# Substitutions in a minibinder against a DUF4160 protein

The surface this binder covers is made of a helix, neighbouring strands and the loops around them. It belongs to the target, a DUF4160 domain-containing protein from Betaproteobacteria. Every structure and binding effect described here is a computational prediction, not a measurement.

Target sequence: MPVVFRYKSFRFFFYSNEGNPREAMHIHVRGAEGEAKFWLTPTVYLADSDGFDARTLRELRDAVITNKDLIERTWNDHFA

Starting binder, 92 residues: DNNLSEANLERLITEQAPKKAKKLLGSDSPKVAEMMRKLAIAFLKSGIEVAKAKKNGISAYELAIALLLGGMILDHVDEIEREIAEEKAAAQ

In silico complex, binder last:
């Protein structure tokens, strides 16, 4: 599980090396209290979550937006 | 593969809104569930997410859940939580 970046105590990472071209670009986040999944295209939005409260999810969504270019580059490098 | 019509997605959103209001916001309030439902349906009607779901093989159920948990809800979380607090104060 390669970590793409960290924000506070949260880890943002990709789960799978499966290069499925039908799967939309996404990123997972894991923290002490839970986990979430965000889609990146055409805009950043929450796909699923467990354990995080709504204010934390907004903060995590904003972290994904801030790091969108890094996530996209890393995704493209991983799945080409 | 799935029925991604607006009618079916609106039905799924309506069915799931109270459950997700409780999970995401800790609220049993019908007003909060209705706010989430309306925001999800507004996002649905933009059409962007249905096209994305078709391209990526996302099921109608998964899309309905993503719309209810989506970014428009998070953009309004402060307003929704204020409504929850006002409802609790009024009930006391």
């Amino acid at each position: 599980m390669p970590v793409v970046f960290r924000y506070k105590s949260f880890r943002f990472f990709f789960y799978s090396n499966e290069g499925n071209p039908r799967e939309a670009m996404h990123i997972h986040v894991r923290g002490a209290e839970g986990e979430a999944k965000f889609w990146l295209t055409p805009t950043v939005y929450l796909a699923d979550s467990d354990g995080f409260d709504a204010r934390t999810l907004r903060e995590l969504r904003d972290a994904v937006i801030t790091n969108k270019d890094l996530i996209e580059r890393t995704w493209n490098d991983h799945f080409a | 593969d799935n029925n991604l019509s607006e009618a079916n997605l609106e039905r799924l959103i309506t069915e799931q809104a109270p459950k997700k209001a409780k999970k995401l916001l800790g609220s049993d309030s019908p007003k909060v569930a209705e706010m989430m439902r309306k925001l999800a349906i507004a996002f649905l009607k933009s059409g962007i997410e249905v096209a994305k779901a078709k391209k990526n093989g996302i099921s109608a159920y998964e899309l309905a859940i993503a719309l209810l948990l989506g970014g428009m809800i998070l953009d309004h979380v402060d307003e929704i939580e204020r409504e929850i607090a006002e409802e609790k104060a009024a009930a006391q």

Each mutant is made from, and compared with, the parent sequence, meaning the best design so far. Residues belong to the binder unless they are called the target's.

## G71W and D78W

The starting binder has no reliable placement on the target, so loop residue Gly71 and Asp78 in helix 5 have no assignable contacts. How does a mutant with tryptophan at both fare? It is predicted to fare worse. It too lacks a reliable placement, so contacts cannot say why.

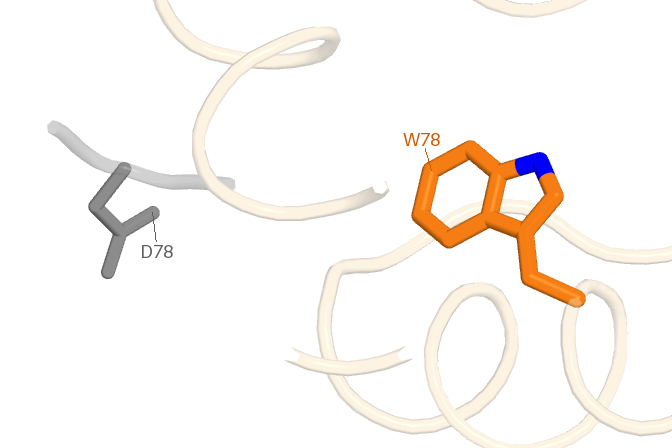
D78W, with the old binder laid onto the new pose, shows the old side chain in gray and the new in orange, with no target residue (blue in close-ups) near enough to draw. Only one of the repeated predictions is pictured each time, with dashes for its possible hydrogen bonds; the text follows the consensus of the predictions, so the two can differ.

## L24Y and D78Q

Does it hurt to put tyrosine at Leu24 in helix 1 and neutralize Asp78, both without known partners? Yes, predicted binding suffers. The docking remains uncertain, and neither substitution can be blamed alone.

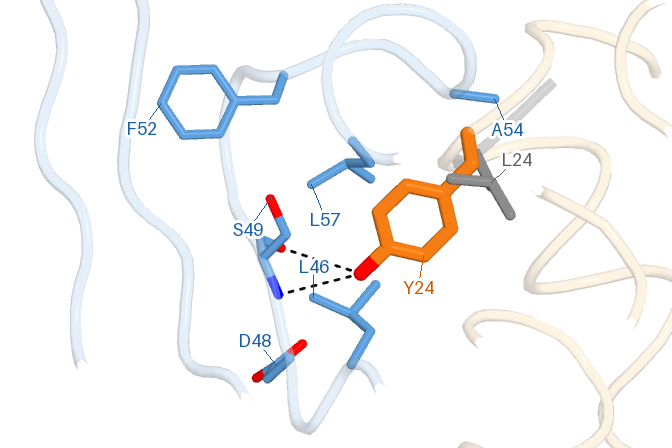
L24Y is shown with target Leu46, Phe52, Ala54 and Leu57.

## N56Y

Asn56 in helix 3 has no defined contacts either. Does an aromatic ring there enhance binding? No, modelled binding is about the same, and the parent sequence stays.

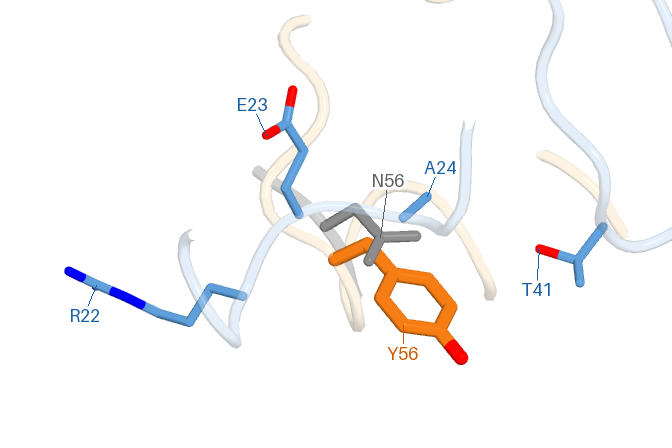
N56Y is shown with target Arg22, Glu23, Ala24 and Thr41.

## G70Y and V77Q

How does the binder fare with tyrosine for loop residue Gly70 and glutamine for Val77 in helix 5? It fares worse in the prediction. No contacts can be trusted before or after, leaving the cause open.

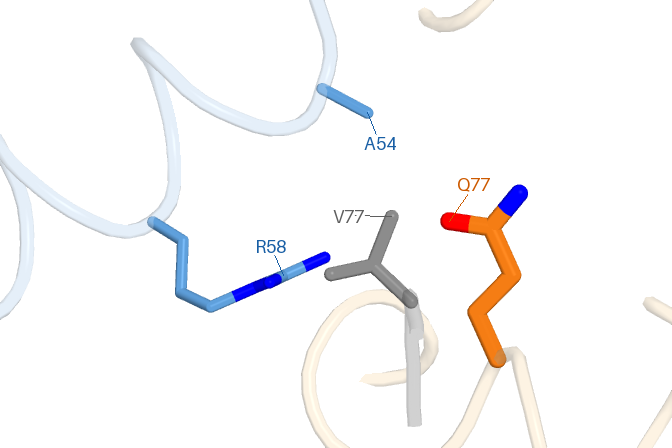
V77Q appears beside target Ala54 and Arg58.

## L69F and L74E

Do a ring at Leu69 in helix 4 and a charge at Leu74 in helix 5, both still unplaced, hurt binding? Yes, they are expected to. The model again settles on no interface that could explain it.

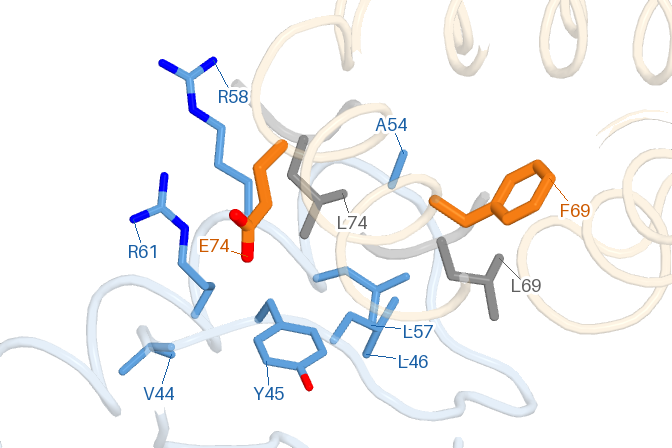
L69F and L74E appear with target Tyr45, Leu46, Leu57, Arg58 and Arg61.

## A66V and D78N

Does enlarging Ala66 in helix 4 to valine, while turning Asp78 into its neutral amide, enhance binding? No, computed binding falls. The partners of both positions are unresolved before and after.

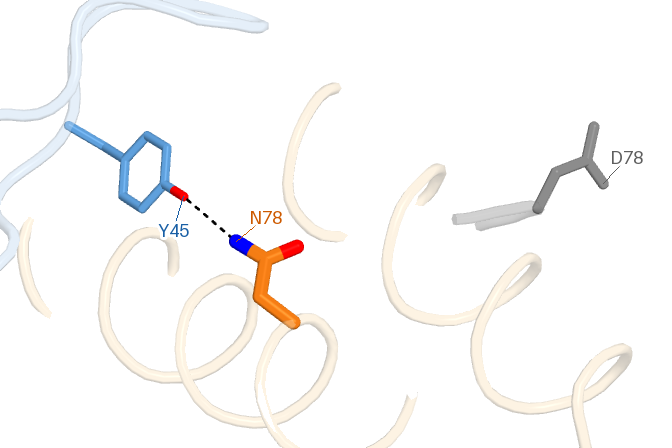
D78N is shown near target Tyr45, with the old binder laid onto the new pose.

## L69Y and D78Q

How does tyrosine at Leu69 fare when paired with glutamine at Asp78? The pair is predicted to fare worse. Each mutant so far that removes the Asp78 charge loses ground, but none isolates that change or docks reliably.

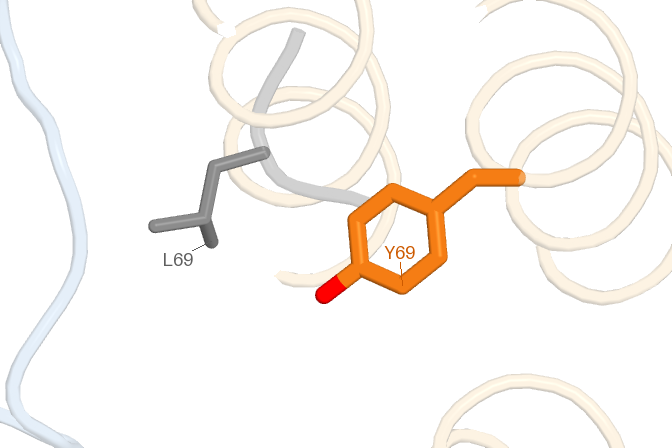
L69Y is shown with the old binder overlaid on the new pose and no target residue in range.

## A66R

Does replacing little Ala66 with a long, positive arginine hurt binding? No, predicted binding is essentially unchanged, and the starting design remains the parent sequence. With neither version firmly docked, this says little about what an interface would tolerate.

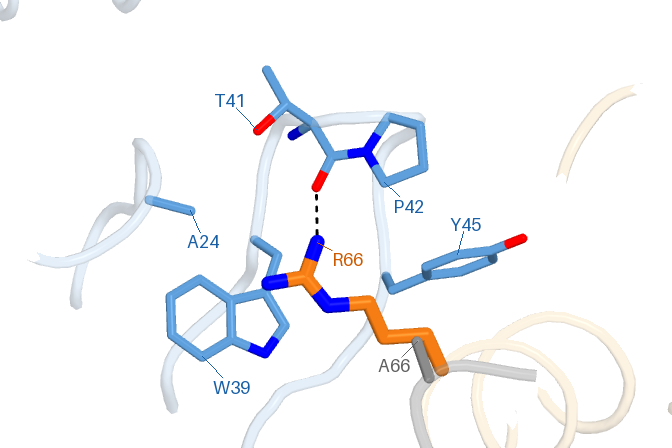
A66R appears with target Trp39, Pro42 and Tyr45, the old binder overlaid on the new pose.

## F43D

Phe43 in helix 2 has no assignable partner. Does a small, acidic aspartate there enhance binding? Yes, predicted binding improves greatly, and this mutant becomes the parent sequence.

The binder now has a defined position, yet Asp43 makes no consistent contact with the target. Direct contacts therefore do not explain the gain; perhaps the bulky phenylalanine obstructs this arrangement.

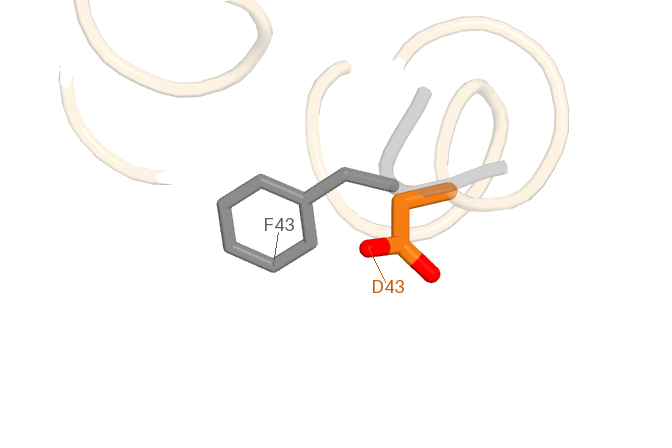
F43D is shown with the old binder overlaid on the new pose and no target residue in range.

## L67Y and D78Q

Leu67 in helix 4 rests against target Tyr45, and Asp78 forms salt bridges with target Arg55 and Arg58. How do tyrosine and glutamine fare in their places? They fare far worse in the prediction.

The defined docking disappears. Lost charge pairing, crowding by the larger ring, or both may be responsible.

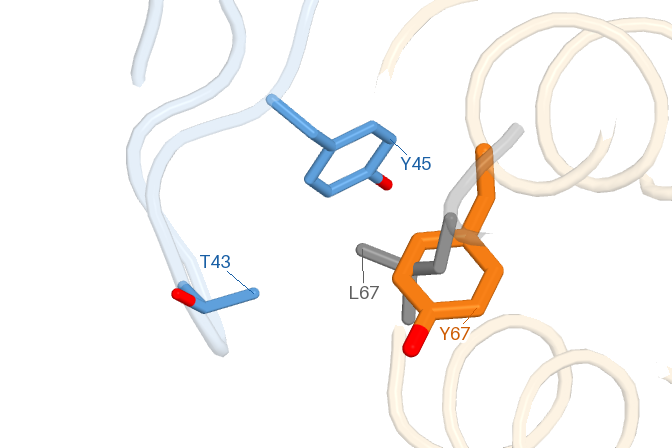
L67Y appears beside target Thr43 and Tyr45.

## N3E and V77Y

Loop residue Asn3 has no lasting contact, while Val77 nestles against target Ala54, Arg55 and Arg58. Do glutamate and tyrosine, respectively, enhance binding? No, they sharply reduce predicted binding.

The binder again loses its placement. Tyrosine is plausibly too large for the valine's space against the target helix, although an effect of N3E cannot be excluded.

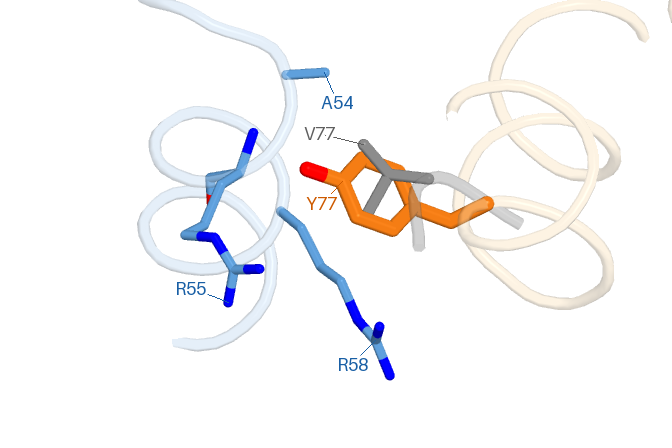
V77Y is shown with target Ala54, Arg55 and Arg58.

## L25F and K52F

Leu25 in helix 1 only grazes target Ala54, and Lys52 in helix 3 has no steady partner. Does phenylalanine at both hurt binding? No, it is predicted to help, and both substitutions are carried forward.

Phe25 presses on target Ala54, and binder Phe52 lies against target Ala24, Trp39, Thr41 and Pro42. The binder shifts: Asp43 hydrogen-bonds to target Tyr45, Glu49 leans on that ring, and Ile58 meets target Trp39. Meanwhile, Leu63 leaves target Pro42 and Tyr45, and Leu67 also leaves that tyrosine. Burying more nonpolar surface probably outweighs these losses, though neither substitution is tested alone.

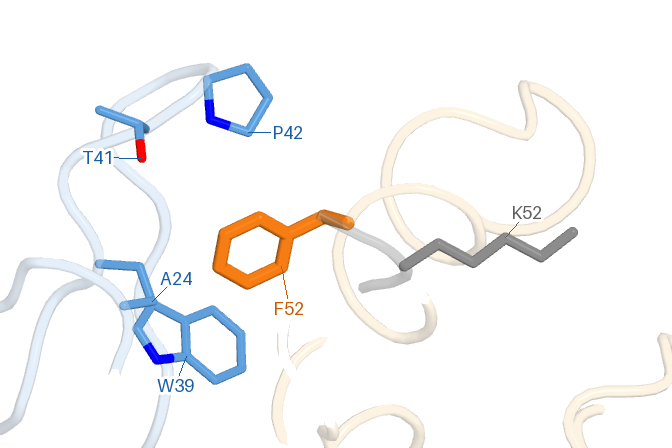
K52F appears with target Ala24, Trp39, Thr41 and Pro42, the old binder overlaid on the new pose.

## I65N

Ile65 in helix 4 just brushes target Asp48. How does asparagine fare there? It fares better in the model and joins the parent sequence.

Asn65 hydrogen-bonds to target Asp48 and to the backbone of target Ala47. An amide likely suits this polar stretch of strand better than a hydrocarbon, which offers no hydrogen bonds.

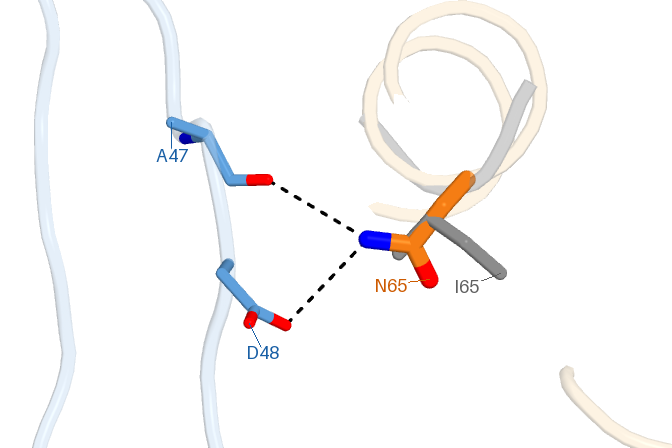
I65N is shown with target Ala47 and Asp48.

## D43E and A66N

Asp43 hydrogen-bonds to target Tyr45, and Ala66 tucks against target Trp39, Tyr45 and Ala47. Does lengthening them to glutamate and asparagine hurt binding? Yes, predicted binding suffers badly.

Glu43 holds no steady contact, and Asn66 keeps only target Ala47. Asn65 also loses its bond to the target backbone, amid other rearrangements. The longer acid may miss the hydrogen-bond geometry, and asparagine may fit poorly against the rings, but their shares cannot be separated.

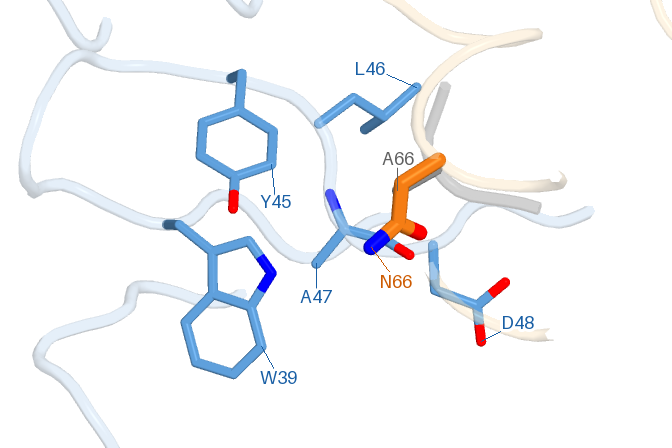
A66N appears with target Trp39, Tyr45 and Ala47.

## E49I and L69G

Glu49 in helix 3 leans on target Tyr45, and Leu69 on target Leu46 and Asp48. Do isoleucine and glycine, respectively, enhance binding? Yes, computed binding improves, and both are kept.

Ile49 contacts target Trp39 and Tyr45, and Asp43 now nestles against that tyrosine too. Gly69 only skims target Leu46, and some contacts elsewhere lapse, including the Asn65 bond to the target backbone. A nonpolar side chain plausibly suits the rings better than glutamate; whether glycine helps or is merely tolerated is unknown.

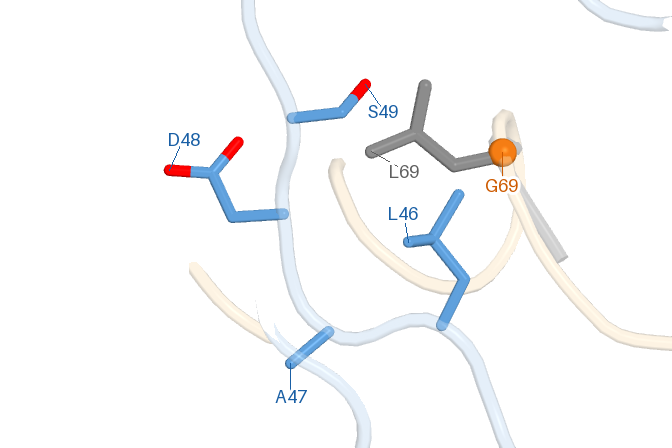
L69G is shown with target Leu46, Ala47, Asp48 and Ser49.

## G70D

Gly70 makes only glancing contact with target Tyr45 and Leu46. How does aspartate fare there? It is predicted to fare worse, so glycine stays.

Asp70 sits against both residues, hydrogen-bonds to the backbone of target Leu46 and forms a salt bridge with target Arg61. These gains do not explain the loss. The loop may need glycine's small size or backbone freedom, which would also fit the earlier mutant containing G70Y.

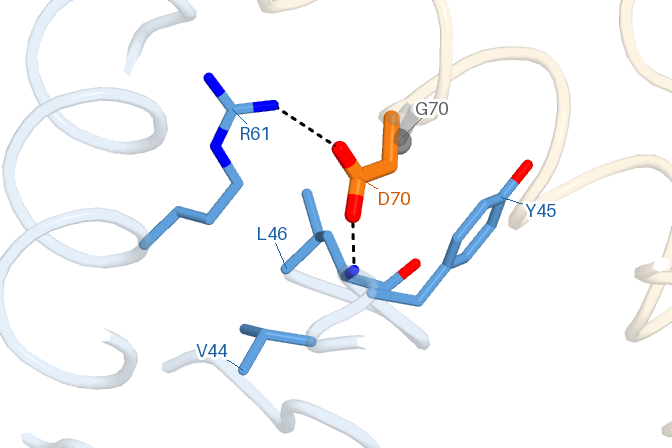
G70D appears with target Val44, Tyr45, Leu46 and Arg61.

## F52W and N56R

Binder Phe52 covers target Ala24, Trp39, Thr41 and Pro42, and Asn56 also touches target Ala24. Do the larger tryptophan and arginine hurt binding? Yes, modelled binding weakens, and neither is kept.

Both retain the same partners, while Ile48 gains contact with target Pro42 and Ala66 with target Tyr45. The contacts thus offer no clear reason for the decline.

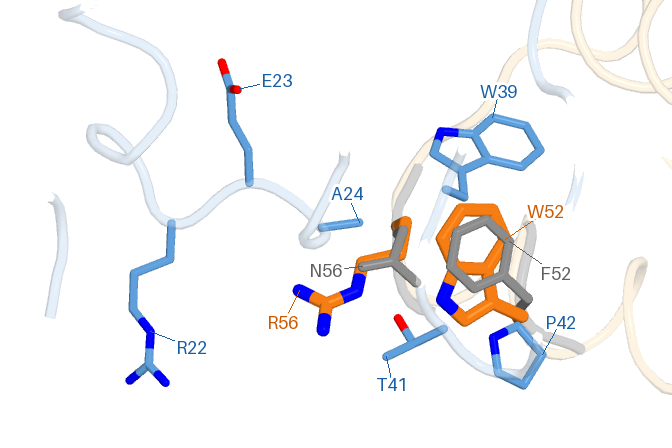
F52W and N56R are shown with target Ala24, Trp39, Thr41 and Pro42.

## The resulting design

The best design carries L25F, F43D, E49I, K52F, I65N and L69G. It has a confidently modelled interface and is predicted to bind far better than the start.

Final sequence: DNNLSEANLERLITEQAPKKAKKLFGSDSPKVAEMMRKLAIADLKSGIIVAFAKKNGISAYELANALLGGGMILDHVDEIEREIAEEKAAAQ

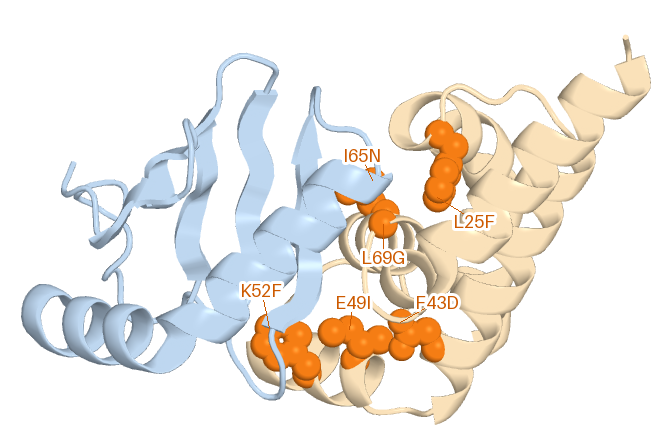
The whole complex shows the target in pale blue and the binder in pale orange, with side chains that differ from the start as orange spheres.

## What does this target want from a binder?

Around target Trp39 and Tyr45, the predictions favor nonpolar cover from Ile49, Phe52, Ile58 and a small Ala66. Position 43 favors a short aspartate, which hydrogen-bonds to target Tyr45. Farther along that strand, polar partners fit: Asn65 bonds to target Asp48, and Lys23 to the backbone of target Ser49.

Against the target helix, the predictions favor hydrophobic Phe25, Leu74 and Val77 bordered by acids. Asp75 pairs with target Arg61, Asp78 with target Arg55 and Arg58, and Glu81 with target Arg55.

Single substitutions argue against phenylalanine at binder position 43, isoleucine at 65 and aspartate at 70. Paired ones suggest, less firmly, avoiding a neutral residue at 78, glutamate at 43 and extra bulk at 52, 66, 67 or 77. Added contacts alone do not ensure better predicted binding.